Tuning a minibinder against a redoxin

The target is a redoxin from Pseudonocardiales: MTDARVTVLTRVNCSACERAEADVARICDELGVAWSAVDVDGDAELRAEFGDRIPVVMVDGAEHTTWKVDEPALRAALG

The starting design is an 81-residue minibinder: GPVTDAEFQRVYEANPARAVYDFLAEHGQRLINELEAEAARGLSPAERRRRKRAIKRQIGRYRRIVERRWQRERRAARAAQ

The binder lays its second and third helices across the target. One end of the site consists of target residues Asn13 and Cys14 and a helix bearing Ser15, Ala16, Glu18 and Arg19. The rest includes loops carrying Arg53, Trp67 and Lys68. Every structure and binding outcome here comes from computational prediction, with nothing measured.

Each change is made to the binder's best version so far, called the baseline. Round 1 tries E26D in helix 2, where Glu26 forms a salt bridge with target Lys68. Set against the starting design, the variant is predicted to bind better, and it becomes the baseline. The shorter Asp26 keeps the bridge, while binder Asp22 loses its own to Lys68. These contacts don't explain the gain.

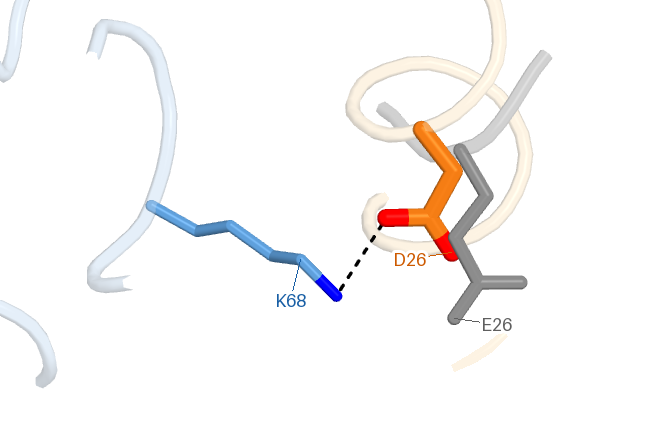
E26D beside target Lys68, with the old side chain gray, the new one orange and the target blue. Here and below, any dashes link polar atoms that lie close in one sampled model; the text counts only contacts that most of the models share.

Round 2 makes K56Y in helix 3, where Lys56 rests against the target's similarly charged Arg53. Predicted affinity improves, and the change is kept. Tyr56 hydrogen-bonds to Arg53 and lies against both it and target Trp67. Relief of charge repulsion, the new contacts or both could be responsible.

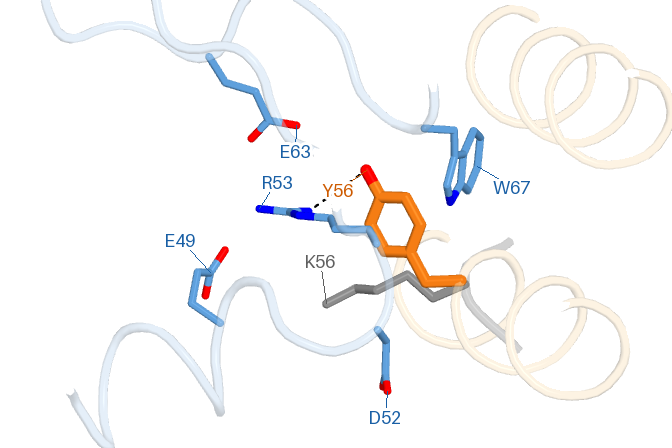
K56Y with target Arg53, Glu63 and Trp67.

Round 3 tests I32L in helix 2, where Ile32 only grazes target Trp67. Computed affinity stands about level with the baseline's, so Ile32 stays. Leucine makes fuller contact with the ring, which apparently adds little from this position.

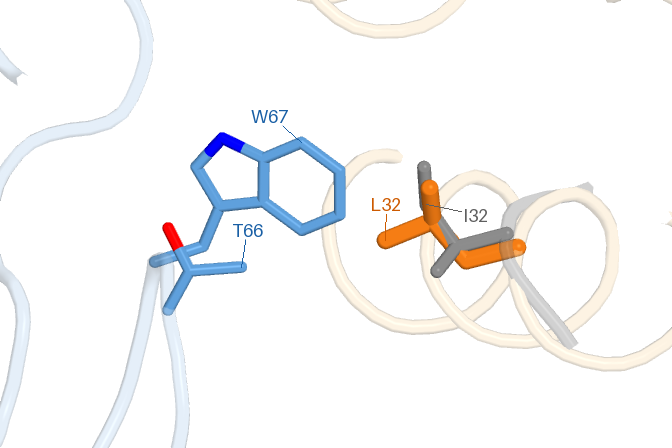
I32L near target Thr66 and Trp67.

Round 4 brings G28A, a turn earlier, where Gly28 also skims target Trp67. The modelled effect is to reduce binding, and glycine remains. The added methyl group presses on Trp67. Glycine may suit this spot because having no side chain lets the helix approach the ring closely.

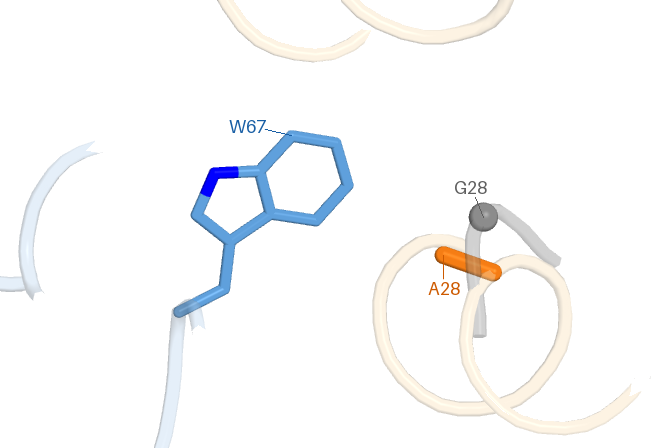
G28A next to target Trp67.

Round 5 tries R74H in helix 3. Arg74 hydrogen-bonds to target Ser15 and forms a salt bridge with target Glu18. Compared with the baseline, the variant is predicted to bind worse and is dropped. His74 finds no lasting contact, probably because it lacks arginine's reach and dependable positive charge.

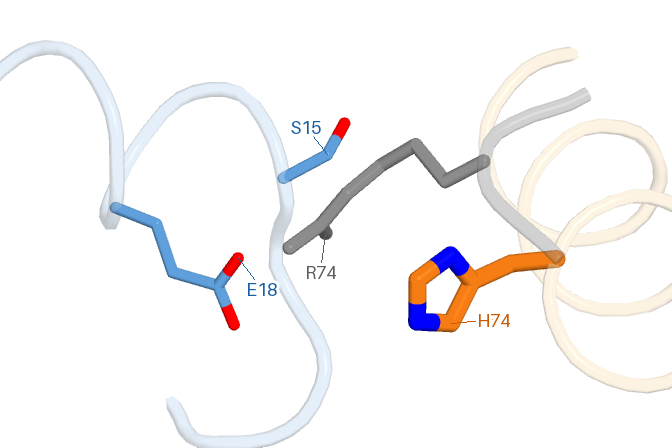
R74H with target Ser15 and Glu18.

Round 6 makes W70Q in helix 3, where Trp70 covers target Ser15 and Ala16. Predicted affinity falls, so Trp70 stays. Glutamine merely brushes target Ser15 and Arg19, and the binder's Tyr21 and Asp22 lose their holds on target Trp67 and Arg19, respectively. The broad ring seems to help seat the binder.

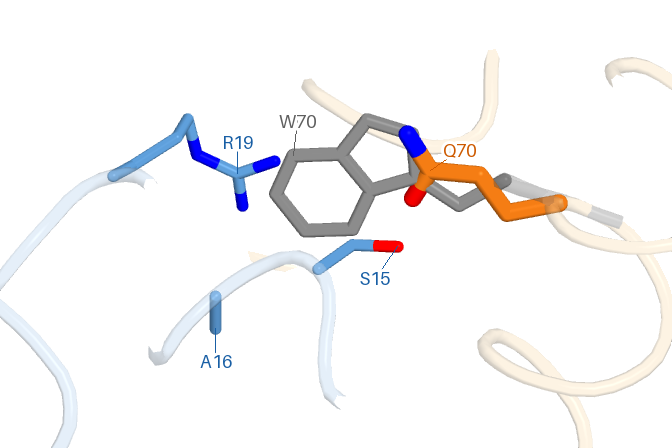
W70Q with target Ser15, Ala16 and Arg19.

Round 7 tests A25E in helix 2, where Ala25 nestles against target Trp67 and Lys68. Computed affinity stands far below the baseline's, and the change is discarded. Glu25 touches the same residues but forms no salt bridge with the lysine, and binder Tyr21 loses contact with Trp67. The space is probably too tight for glutamate.

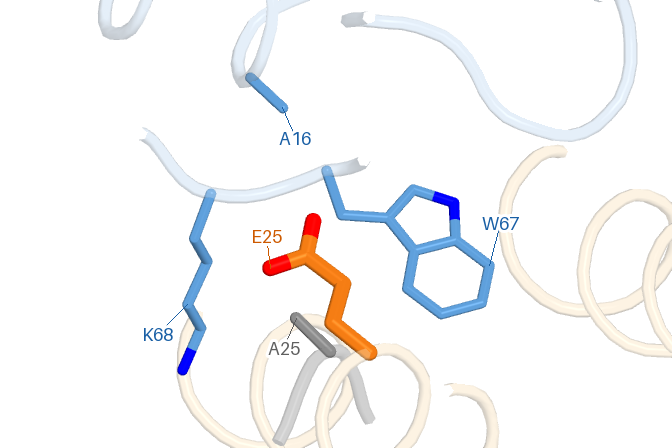
A25E among target Ala16, Trp67 and Lys68.

Round 8 brings Y21A in helix 2. Tyr21 leans on target Ala16 and Trp67 and hydrogen-bonds to the latter's backbone. The change does essentially nothing to predicted binding, and the baseline keeps tyrosine. Ala21 has no stable target contact, so the ring may contribute less than it appears to, or a new salt bridge from binder Arg64 to target Asp52 may compensate.

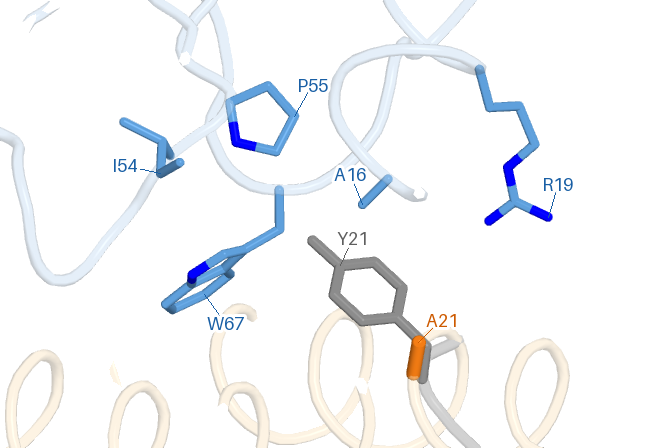
Y21A with target Ala16, Pro55 and Trp67.

Round 9 tries E67Q in helix 3. Glu67 sits against target Cys14 and Ser15, hydrogen-bonding to the serine's backbone and side chain. Next to the baseline, the variant's modelled binding is weaker, so Glu67 stays. Gln67 keeps the packing but loses the hydrogen bonds. Backbone NH groups are exposed at the start of a helix, and the target's likely prefer a negative carboxylate to a neutral amide.

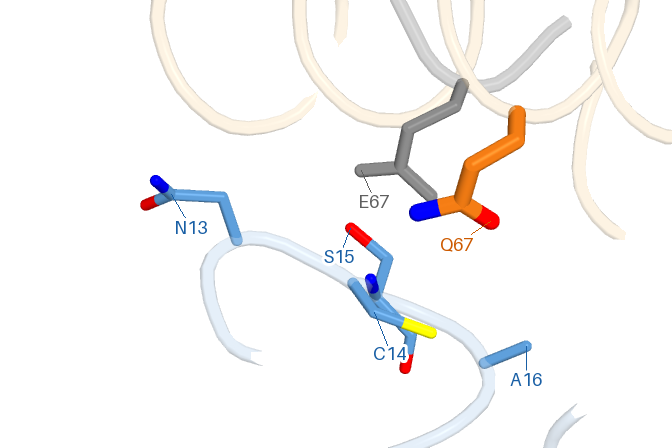
E67Q beside target Cys14, Ser15 and Ala16.

Round 10 makes R63I in helix 3, where Arg63 hydrogen-bonds to the backbone of target Ile54. Predicted affinity rises, and Ile63 joins the baseline. It packs against target Trp67, while binder Glu67 trades its bond to the target's Ser15 side chain for one to the Ala16 backbone. Nonpolar cover for the tryptophan plausibly outweighs the lost arginine contact.

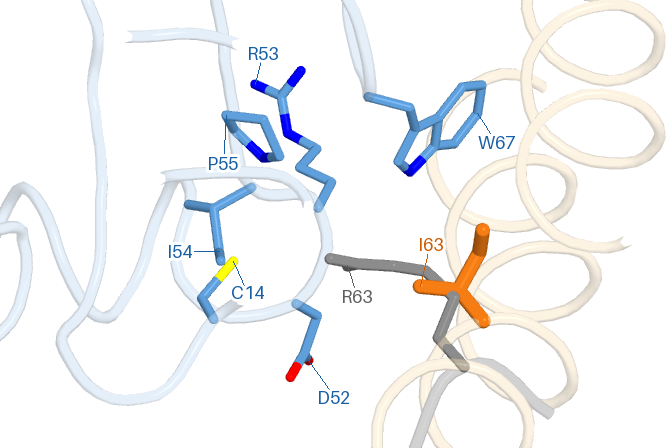
R63I with target Ile54, Pro55 and Trp67.

Round 11 tests Y56N, replacing the tyrosine that hydrogen-bonds to target Arg53 and touches target Trp67. Computed affinity is roughly level with the baseline's, and Tyr56 remains. Asn56 simply rests against Arg53, without the hydrogen bond or the tryptophan contact. This suggests that round 2 owed more to removing a positive charge than to adding a ring.

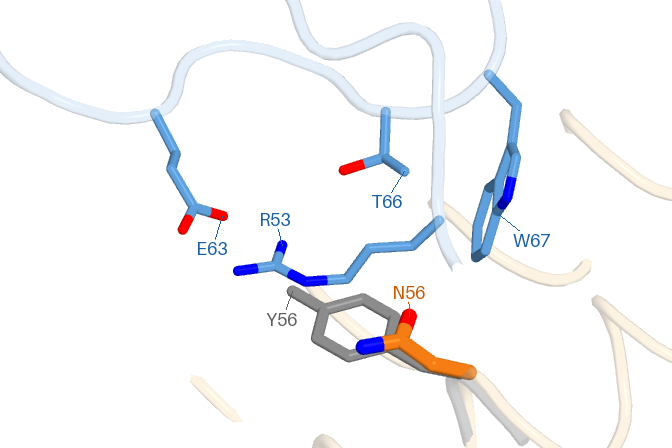
Y56N near target Arg53 and Trp67.

Round 12 brings A25Y, where Ala25 now contacts target Lys68. The predicted effect is a large loss of binding, so alanine stays. Tyr25 lies on target Trp67 and Lys68, but binder Asp26 cedes its Lys68 bridge to Asp22, and binder Tyr56 loses its hydrogen bond to target Arg53. With both a charged and a neutral replacement faring badly, size is the likely problem.

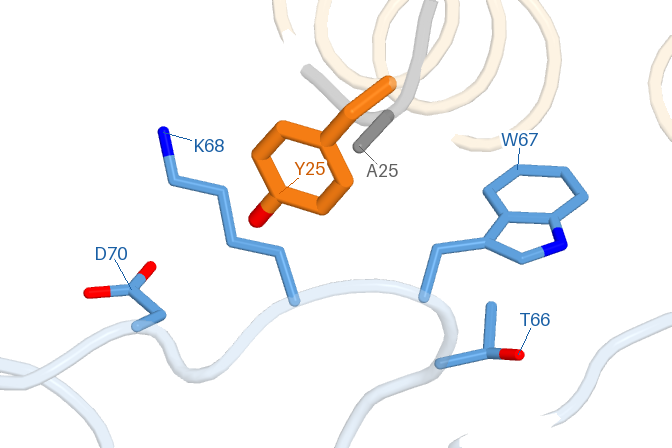
A25Y with target Trp67 and Lys68.

Round 13 tries E67Y. Glu67 touches target Cys14 and Ser15 and bonds to the backbone of Ser15 and Ala16. Set against the baseline, the variant is predicted to bind far worse and is dropped. Tyr67 retains only the Cys14 contact. Like glutamine it lacks the charge, and its bulk probably fits the end of the target helix poorly too.

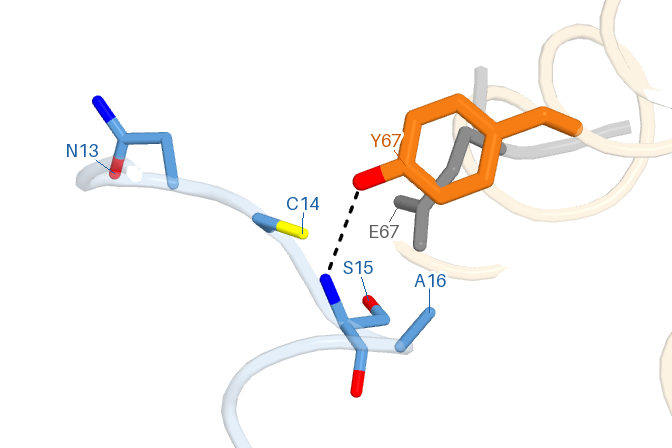
E67Y beside target Cys14, Ser15 and Ala16.

Round 14 makes W70N, replacing the ring that lies over target Ser15 and Ala16. Modelled affinity is reduced, and Trp70 is retained. Asn70 instead touches and hydrogen-bonds to target Asn13. As with glutamine, a smaller polar group seems unable to replace the tryptophan's broad surface.

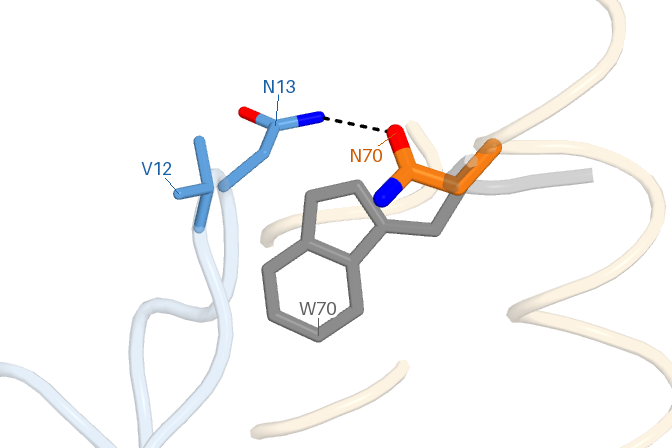
W70N near target Val12 and Asn13, with the old binder laid onto the new pose.

Round 15 tests Y21D, at the tyrosine touching target Ala16 and Trp67. Predicted affinity stands far below the baseline's, and the change is rejected. No reliable bound arrangement emerges, so there are no new contacts to read. Since alanine was tolerated, the likely cost is putting a charge against a largely nonpolar patch.

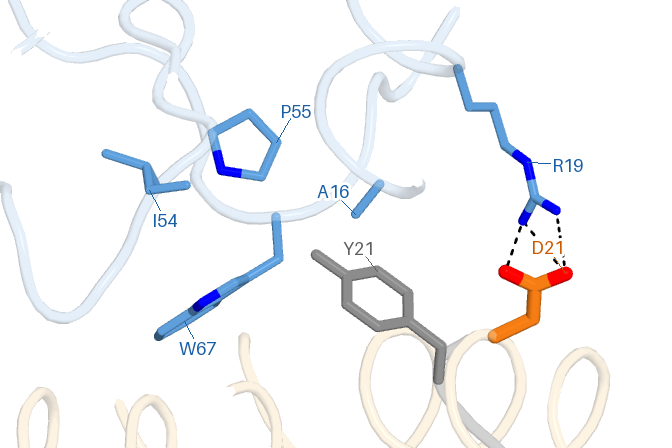
Y21D with target Ala16, Pro55 and Trp67.

Round 16 brings G28V, at the glycine just within reach of target Trp67. The change weakens computed binding, so Gly28 stays. Valine presses on Trp67, and farther off, binder Glu67 loses its contact with target Cys14 and its bond to the Ser15 backbone. Together with the alanine result, this suggests that a side chain here nudges the binder out of position.

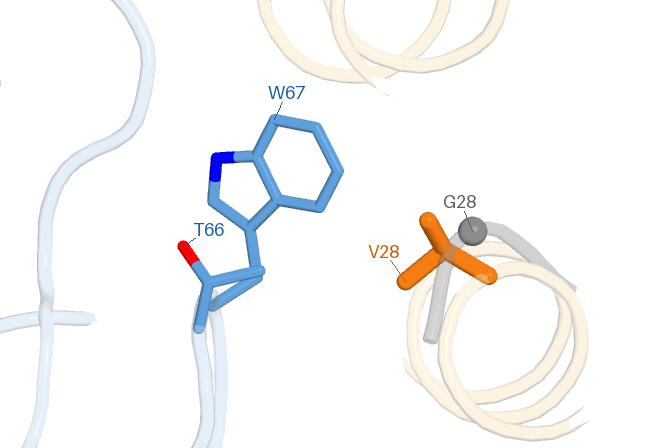
G28V next to target Thr66 and Trp67.

Round 17 tries Q29S in helix 2. Gln29 lies along a target strand, touching Thr65 and hydrogen-bonding to the Thr66 backbone. The variant's predicted binding is about the same as the baseline's, and Gln29 stays. Serine only grazes target Thr66 and Trp67, so the glutamine's contacts appear to be worth little.

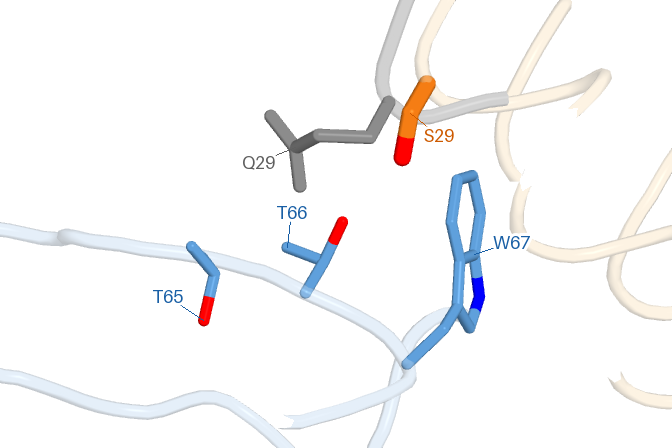
Q29S with target Thr65, Thr66 and Trp67.

Round 18 makes Y56K, restoring the starting residue where Tyr56 meets target Arg53 and Trp67. Predicted affinity drops, and tyrosine is kept. Lys56 touches both residues and even forms a salt bridge with target Glu63, but it again brings positive charge close to Arg53. Because neutral asparagine was tolerated, repulsion is the likeliest cause.

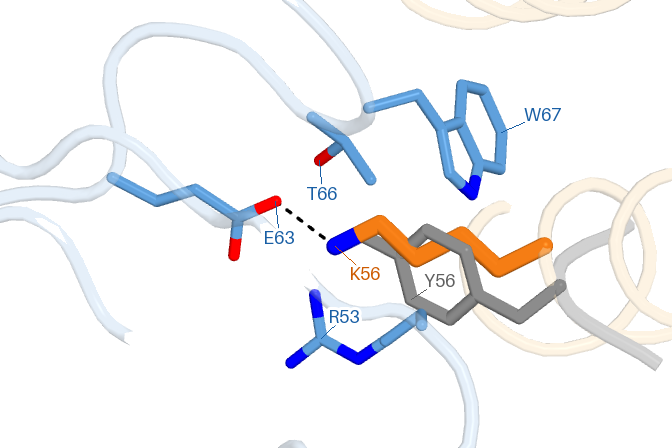
Y56K among target Arg53, Glu63 and Trp67.

Round 19 tests Q29R, at the glutamine contacting target Thr65 and Thr66. Computed affinity stands about level with the baseline's, so the change is not adopted. Arg29 makes only glancing contact with target Thr66 and Trp67, and binder Tyr56 loses its hydrogen bond to target Arg53. Position 29 seems tolerant of both size and positive charge.

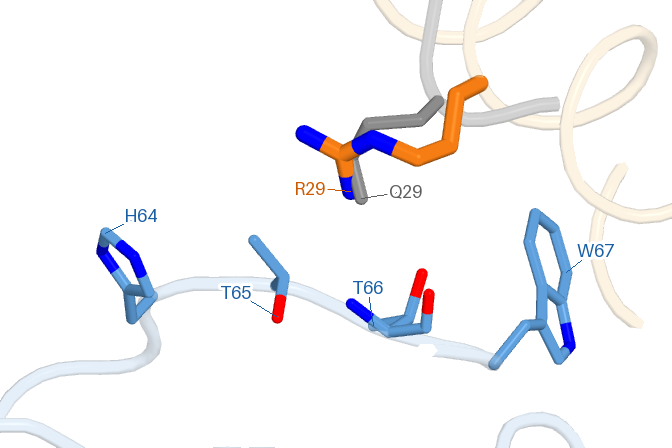
Q29R near target Thr65, Thr66 and Trp67.

The best design carries E26D, K56Y and R63I, and is predicted to bind far better than the start, with a confidently modelled interface: GPVTDAEFQRVYEANPARAVYDFLADHGQRLINELEAEAARGLSPAERRRRKRAIYRQIGRYIRIVERRWQRERRAARAAQ

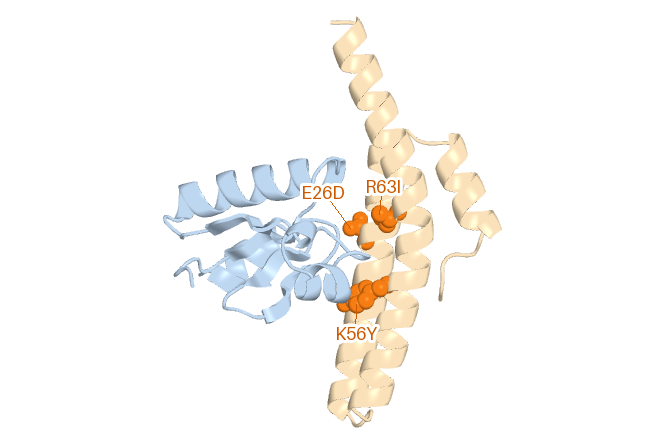
The final complex, with the target pale blue, the binder pale orange and the side chains changed by E26D, K56Y and R63I as orange spheres.

The predictions favor a binder that grips the target's helix and covers its Trp67. At the helix, they favor glutamate at binder position 67 for the exposed backbone, tryptophan at 70 over target Ser15 and Ala16, and arginine at 74 reaching target Glu18. Around Trp67, they favor nonpolar isoleucine at binder position 63, alongside Ile59, and very small residues at 25 and 28. Binder position 26 does better with aspartate than glutamate opposite target Lys68, and position 56 with a neutral side chain beside target Arg53.

The things to avoid, by the same predictions, are bulk at binder positions 25 and 28, positive charge at 56, aspartate at 21, and loss of the side chains favored at 67, 70 and 74. Positions 29 and 32 tolerate the replacements tried, and 21 accepts alanine, so a visible contact is not always one that predicted binding depends on.